Mutating a nanobody against a bacterial DUF3658 protein

The starting design is a 125-residue nanobody that lays its three binding loops, CDR1 to CDR3, and part of its framework across the helices and loops of a bacterial DUF3658 domain-containing protein. Every structure and binding outcome here is computed, not measured.

Target sequence: MVDAVVEQVDRFILGFANAHWQKVAMVIAVAMTSRDLEFPDDVDDAELVASRVVALIEGGLLECRGDPAEWRHSEVRLVAG

Starting nanobody: QVQLVESGGGSVQAGGSLRLSCAASGSLSDYDVLGWFRQAPGKEREGVAALASDGSQTYYANSVKGRFTVSLDNAKNTVYLQMNSLKPEDTALYYCAAWLFTSGRGGPGSVKIYWGQGTQVTVSA

Folding the sequences together gives this model.
Amino acid sequence: MVDAVVEQVDRFILGFANAHWQKVAMVIAVAMTSRDLEFPDDVDDAELVASRVVALIEGGLLECRGDPAEWRHSEVRLVAG
Amino acid sequence: QVQLVESGGGSVQAGGSLRLSCAASGSLSDYDVLGWFRQAPGKEREGVAALASDGSQTYYANSVKGRFTVSLDNAKNTVYLQMNSLKPEDTALYYCAAWLFTSGRGGPGSVKIYWGQGTQVTVSA
């Protein structure tokens, strides 16, 4: 189960995202408190979610406006087809 | 630091409506995300609805989408949860929460969550 939580977080983010711009802070807040995700005790939930948002942008699955490291001041959406 | 006090809970029959209020001791616009959670006996706390504090974005759990509406009244520093078409499965202790992202950039300890004490909602068949 080495990357099971990463896979679950990625699926959550992609299922939450849509074609509208959504605040990174909102993605993090909802993911941290979702019953569908289990976070390891030794991991900061917010940082894990934020790292996966960045990874999905780098992988071309999310678009970003603003600096995604600035959680309060950046937005993401699904890459259009 | 904000103190959150929920009210408006009670008992209703299935199909009924309730409006929950969450009064804040300070300005909710200083926080980033506001939300409602619930916890039924013997179950984990689950997110019900969330709102960006500037009103630009809302989120609803699938189980309540179309039935529940979250809103913010900045003048009263109050978050509302309008619950319509209530079902017995909605029975739970309902909590208000506020997220503060303590820096403009992420990092360990960069998120704080402030919780209210909860208000009970009971829906009988």
């Amino acid at each position: 189960m080495v990357d099971a939580v990463v896979e679950q977080v990625d699926r959550f983010i992609l299922g939450f995202a849509n074609a509208h711009w959504q605040k990174v802070a909102m993605v993090i807040a909802v993911a941290m408190t979702s019953r569908d995700l289990e976070f390891p005790d030794d991991v900061d939930d917010a940082e894990l979610v934020a790292s996966r948002v960045v990874a999905l942008i780098e992988g071309g699955l999310l678009e970003c406006r603003g600096d995604p490291a600035e959680w309060r001041h950046s937005e993401v959406r699904l890459v259009a087809g | 630091q904000v103190q959150l006090v929920e009210s408006g809970g009670g008992s209703v029959q299935a199909g009924g409506s309730l409006r929950l209020s969450c009064a804040a001791s300070g300005s909710l616009s200083d926080y980033d995300v506001l939300g409602w959670f619930r916890q039924a006996p013997g179950k984990e706390r689950e997110g019900v609805a969330a709102l960006a504090s500037d009103g630009s974005q809302t989120y609803y759990a699938n189980s309540v989408k179309g039935r529940f509406t979250v809103s913010l009244d900045n003048a009263k520093n109050t978050v509302y949860l309008q619950m319509n078409s209530l079902k017995p499965e909605d029975t739970a202790l309902y909590y208000c929460a506020a997220w503060l992202f303590t820096s403009g950039r992420g990092g360990p300890g960069s998120v704080k969550i402030y919780w209210g004490q909860g208000t009970q909602v009971t829906v009988s068949a």

Numbering runs sequentially along each chain, without an antibody scheme. The binder's V33, W99, F101 and V111 cover a largely nonpolar target surface that includes M26, A29, M32 and W71, with salt bridges around it. Each variant is compared with the parent sequence, the best design so far. Mutations are always in the binder.

1. Problem: Is D to M at position 32, with T to L at 58 and P to K at 108, an upgrade? D32 forms a salt bridge with target R72, while T58 and P108 only graze the target.

Solution: Yes, a predicted upgrade, and the new parent sequence. The methionine rests against target A25 and R72, L58 makes no lasting contact, and K108 stays peripheral. Added nonpolar packing may outweigh the lost charge pair, though no mutation can be credited alone.

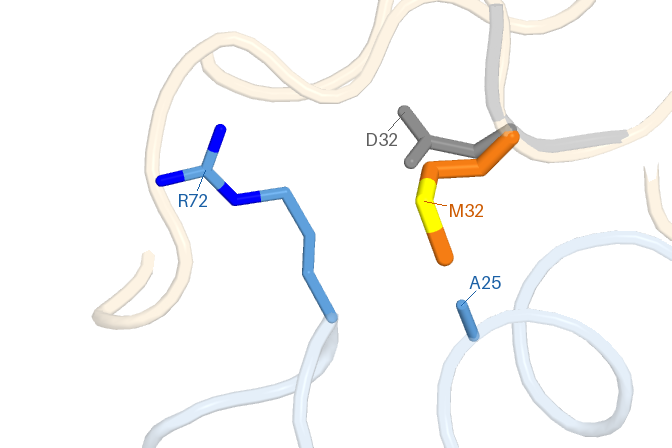
D to M at position 32, with the old side chain gray, the new one orange, and target A25 and R72 blue. These views use one predicted model apiece and draw its polar contacts as dashes; the text follows the consensus of the predictions, so the two can differ.

2. Problem: Would S to I at position 103 make the binder better? This CDR3 serine brushes target R72.

Solution: Probably not; predicted binding looks worse. I103 only skims target E70 and R72, and binder R105 loses its salt bridges to target D67 and E70. A branched, greasy residue may unsettle the loop, but the contacts establish no cause.

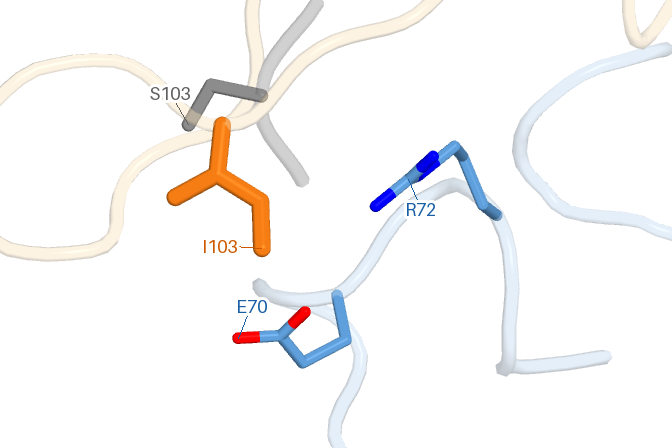
S to I at position 103, beside target E70 and R72.

3. Problem: Does the variant with L to W at position 51 and V to D at 111 hold on more tightly? L51 grazes target M26, while V111 nestles against target M32, A46 and W71.

Solution: Seemingly not; its modelled grip loosens. W51 remains marginal, D111 has no stable contact, and binder E46 loses its salt bridge to target R35. A charge probably suits the valine's nonpolar patch poorly, although W51 may contribute.

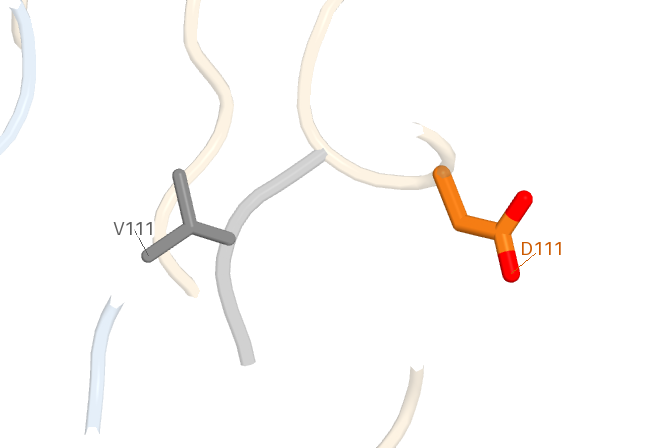
V to D at position 111, with the old binder overlaid on the new pose and no target residue near enough to draw.

4. Problem: Does K to F at position 108 hurt binding? K108 lightly touches target D44 and E47.

Solution: No, predicted binding is essentially unchanged, and K108 stays. The phenylalanine finds no steady partner. Binder R105 again loses its salt bridges, which suggests they are dispensable.

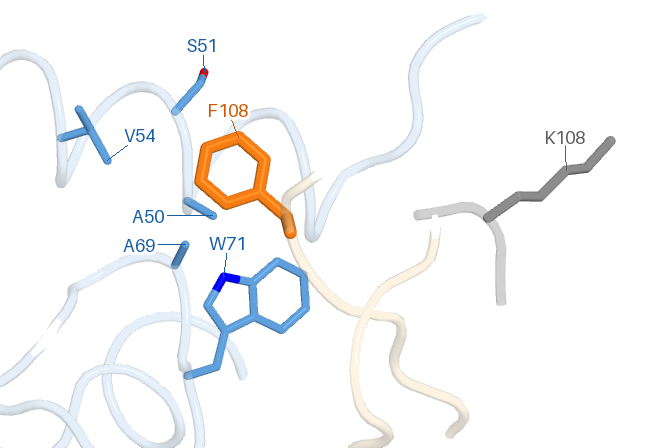
K to F at position 108, with the old binder overlaid on the new pose, near target A50, S51, V54, A69 and W71.

5. Problem: May I ask whether G to N at position 107, with I to V at 113, is bad news? G107's backbone hydrogen-bonds to target E47, and I113 leans on target M32.

Solution: Yes, the prediction is very bad news. The hydrogen bond disappears, and the shorter valine hardly reaches target M32. The loop may need glycine's flexibility, but that effect cannot be separated from the lost packing.

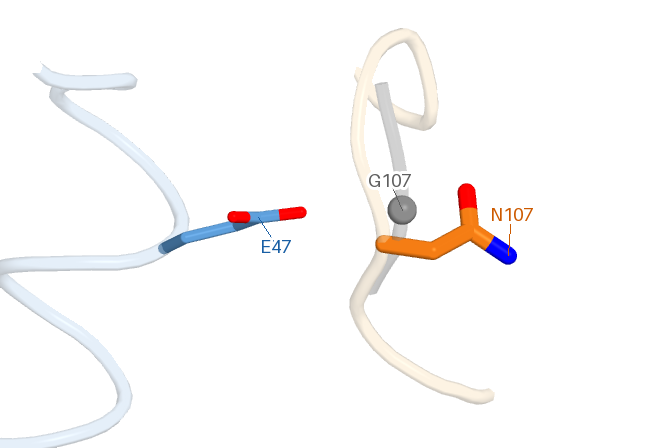
G to N at position 107, beside target E47.

6. Problem: Frankly, is V to I at position 33, with A to G at 52, bad news for binding? V33 sits against target M26 and A29, and A52 against target K23.

Solution: Yes, predicted binding suffers badly. No reliable pose emerges, so contacts cannot explain the result. Isoleucine might crowd a snug site, or glycine might slacken CDR2.

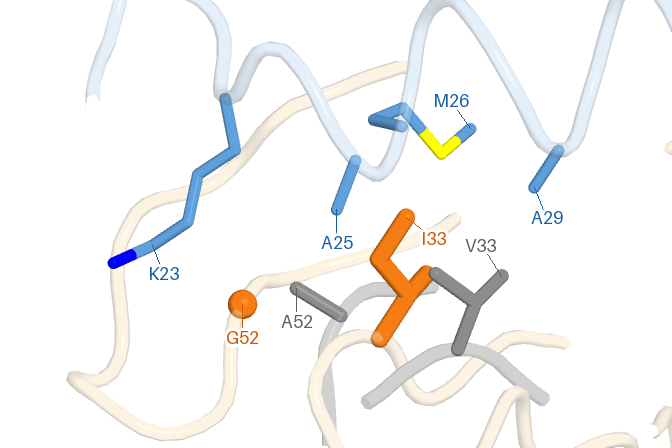
V to I at position 33 and A to G at 52, with target K23, A25, M26 and A29.

7. Problem: Is G to L at position 104 an upgrade? G104 and target W71 share a hydrogen bond between their backbones.

Solution: No, more of a predicted sidegrade, and it is not kept. L104 instead lies against target E70, and binder W115 meets target T33. The new packing plausibly offsets the lost bond.

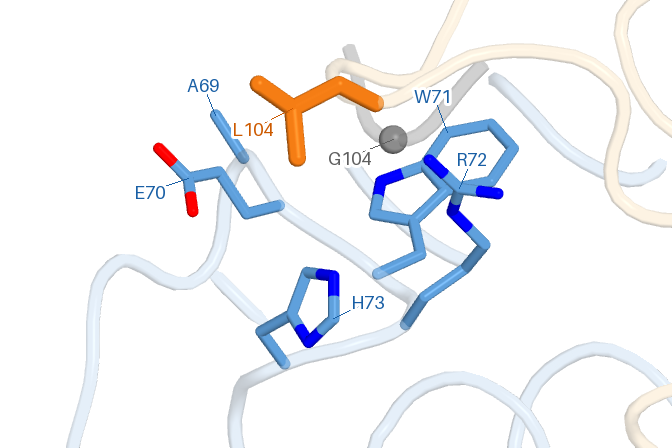
G to L at position 104, with target A69, E70, W71, R72 and H73.

8. Problem: Would L to E at position 51, G to R at 107 and S to G at 110 improve the binder? G107's backbone bonds to target E47, while L51 and S110 skim target M26 and W71, respectively.

Solution: Probably not; it looks worse in the prediction. R107 contacts target E47 without a salt bridge or the old hydrogen bond, and the other two positions stay marginal. Losing G107 is again a suspect, though it is not isolated.

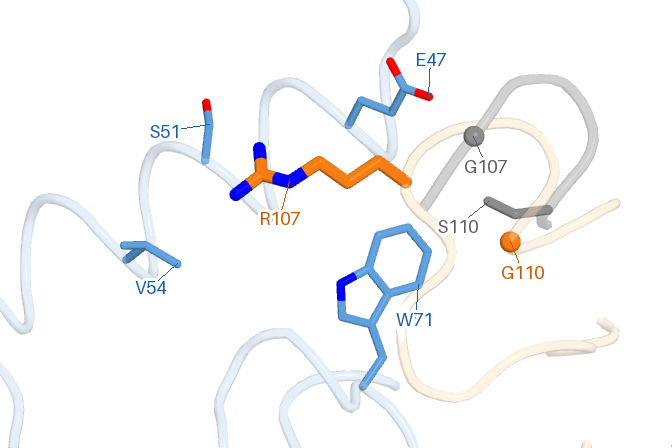
G to R at position 107 and S to G at 110, with target E47, S51, V54 and W71.

9. Problem: Does the variant with W to F at position 99 hold the target more tightly? W99, in CDR3, covers the target's helical A29 and T33.

Solution: Seemingly yes; predicted binding improves, and this becomes the parent sequence. F99 touches the same two residues, so the contacts leave the gain unexplained. The smaller ring may fit the helix more comfortably.

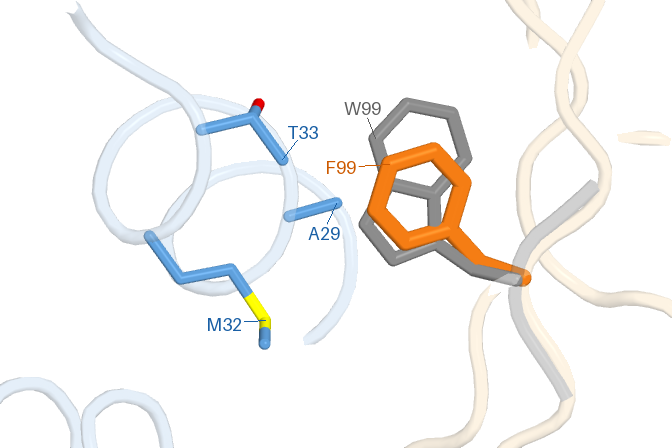
W to F at position 99, with target A29, M32 and T33.

10. Problem: Do F to Y at position 99, R to Y at 105 and G to D at 109 hurt binding? F99 covers target A29 and T33, R105 pairs with target D67 and E70, and G109 grazes target D44.

Solution: No, computed binding is about the same, and the parent sequence stands. Y99 keeps its packing and hydrogen-bonds to both partners, D109 bonds to target W71's backbone, and Y105 disengages. Gains and losses may cancel, or each may matter little.

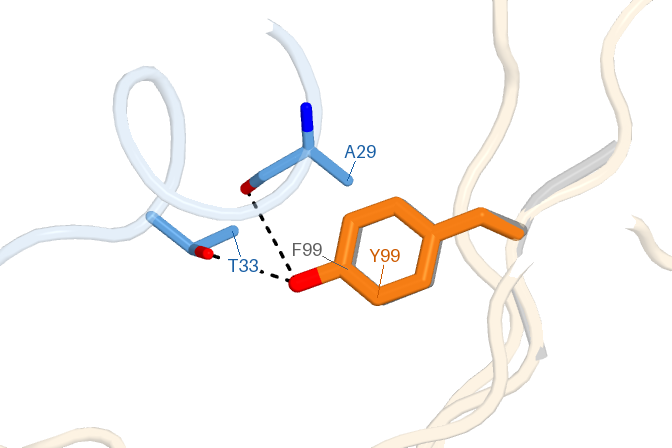
F to Y at position 99, with target A29 and T33.

11. Problem: May I ask whether D to R at position 54, Y to F at 59 and T to L at 102 are bad news? D54 forms a salt bridge with target K23, Y59 rests on target F16 and V30, and T102 brushes target R72.

Solution: Yes, very bad news for predicted binding. F59 keeps both partners and L102 stays peripheral, but the salt bridge is gone. Arginine near a lysine may be repelled, although the other mutations could share the blame.

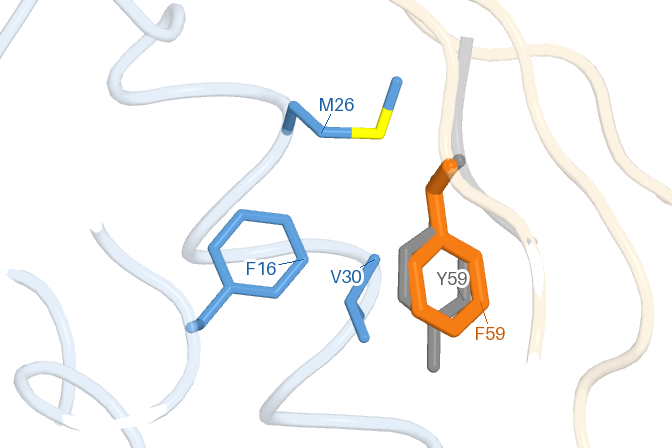
Y to F at position 59, with target F16, M26 and V30.

12. Problem: Plainly put, are F to L at position 99, G to F at 107 and G to A at 109 bad news? F99 spans target A29 and T33, G107 bonds to target E47, and G109 skims target D44.

Solution: Yes, expected binding suffers severely. L99 retains only target A29. F107 gives up the hydrogen bond and meets target V54 and W71, and A109 also reaches W71, which binder V111 no longer covers. Losing the ring at 99 and rearranging the loop probably outweigh the new contacts.

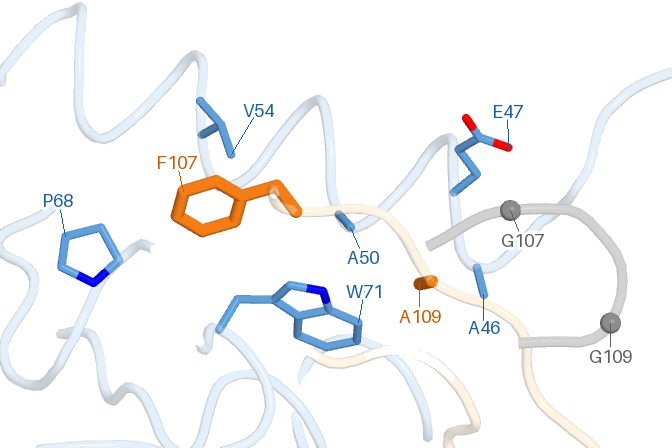
G to F at position 107 and G to A at 109, with the old binder overlaid on the new pose, near target residues including E47, V54 and W71.

13. Problem: Is F to Q at position 101, with G to Y at 106, an upgrade? F101 lies against target A25, I28, W71 and R72, while G106 grazes target E47 and W71.

Solution: Yes, a predicted upgrade, and both enter the parent sequence. Q101 keeps only target W71, and Y106 has no lasting contact. The pose shifts, however: the backbones of binder S29 and D30 hydrogen-bond to target R72, and binder M32 reaches target W71. This closer CDR1 fit may more than repay the lost packing and R105 salt bridges.

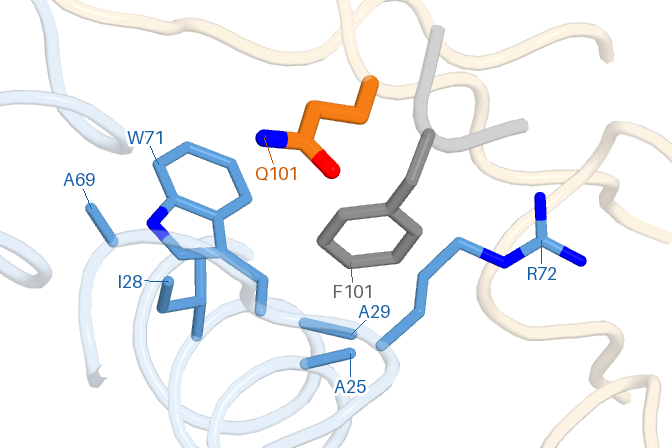
F to Q at position 101, with target A25, I28, A29, A69, W71 and R72.

14. Problem: Would F to I at position 99 make the binder better? F99 now covers target A29, M32 and T33.

Solution: Probably not; predicted binding looks far worse. I99 reaches only target A29, and binder S53 and Q57 lose hydrogen bonds to target R72 and Q22. This lone mutation suggests that spanning the helix takes an aromatic ring, consistent with the earlier leucine variant.

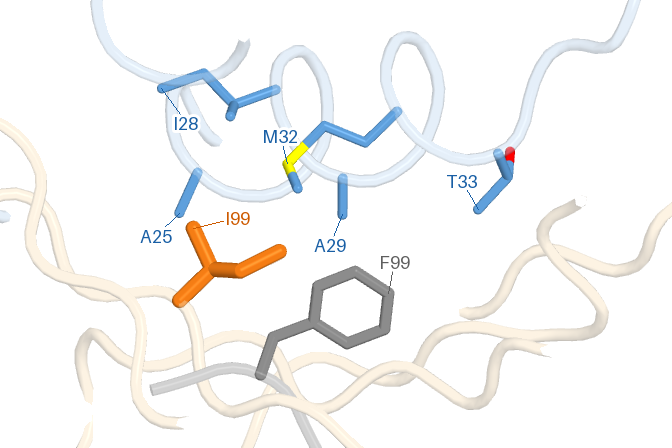
F to I at position 99, with target A25, I28, A29, M32 and T33.

15. Problem: Does the variant with L to I at position 51 and Q to W at 101 hold on more tightly? L51 brushes target M26, and Q101 rests on target W71.

Solution: Seemingly not; its computed grip loosens. I51 stays marginal, while W101 contacts target A25, W71 and R72. CDR1's backbone bonds to target R72 vanish, so a large ring may obstruct the shifted pose.

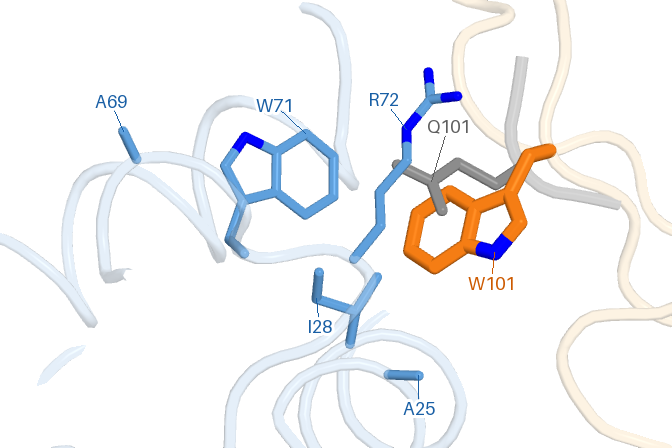
Q to W at position 101, with target A25, I28, A69, W71 and R72.

16. Problem: Does D to Q at position 54 hurt binding? In this parent sequence, D54 only grazes target K23.

Solution: No, predicted binding hardly changes, and D54 stays. Q54 makes no steady contact, and binder S53 and Q57 each lose a hydrogen bond without evident cost. With the salt bridge already absent, a neutral residue probably sacrifices little.

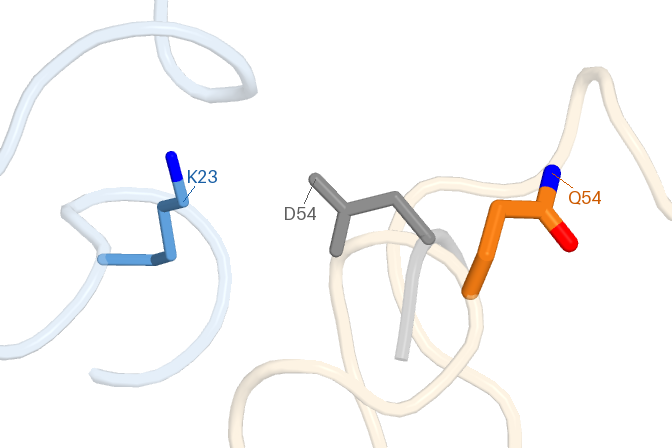
D to Q at position 54, near target K23.

The best design overall is variant 13, predicted to bind far better than the start, with a confidently modelled interface. It carries D to M at position 32, T to L at 58, W to F at 99, F to Q at 101, G to Y at 106 and P to K at 108.

Final sequence: QVQLVESGGGSVQAGGSLRLSCAASGSLSDYMVLGWFRQAPGKEREGVAALASDGSQLYYANSVKGRFTVSLDNAKNTVYLQMNSLKPEDTALYYCAAFLQTSGRYGKGSVKIYWGQGTQVTVSA

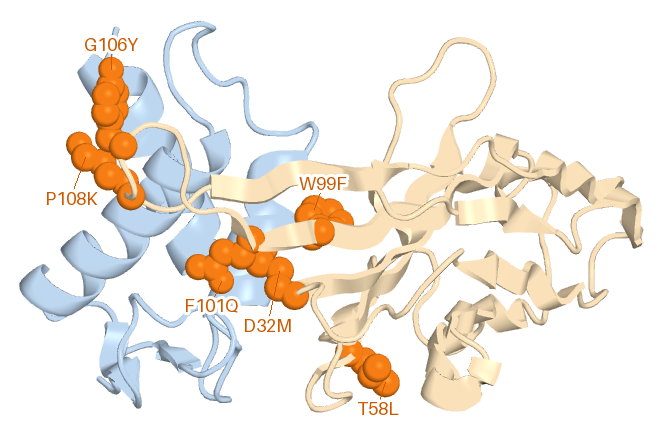
The final complex, with the target pale blue, the binder pale orange and side chains changed from the start as orange spheres.

The predictions favor an aromatic residue at binder position 99, with phenylalanine ahead of tryptophan, across target A29, M32 and T33. Around it they favor nonpolar packing from binder M32, V33, Y59, V111 and I113. Glutamine at 101, tested only alongside Y106, accompanies a pose in which CDR1's backbone engages target R72. At the edges, binder E46 and K108 pair with target R35 and E47, while binder R105's salt bridges appear expendable.

The clearest things to avoid are isoleucine at binder positions 99 and 103. On evidence from combined mutations only, the predictions also disfavor replacing G107, altering V33 and A52 together, and placing aspartate at 111, arginine at 54 or tryptophan at 101.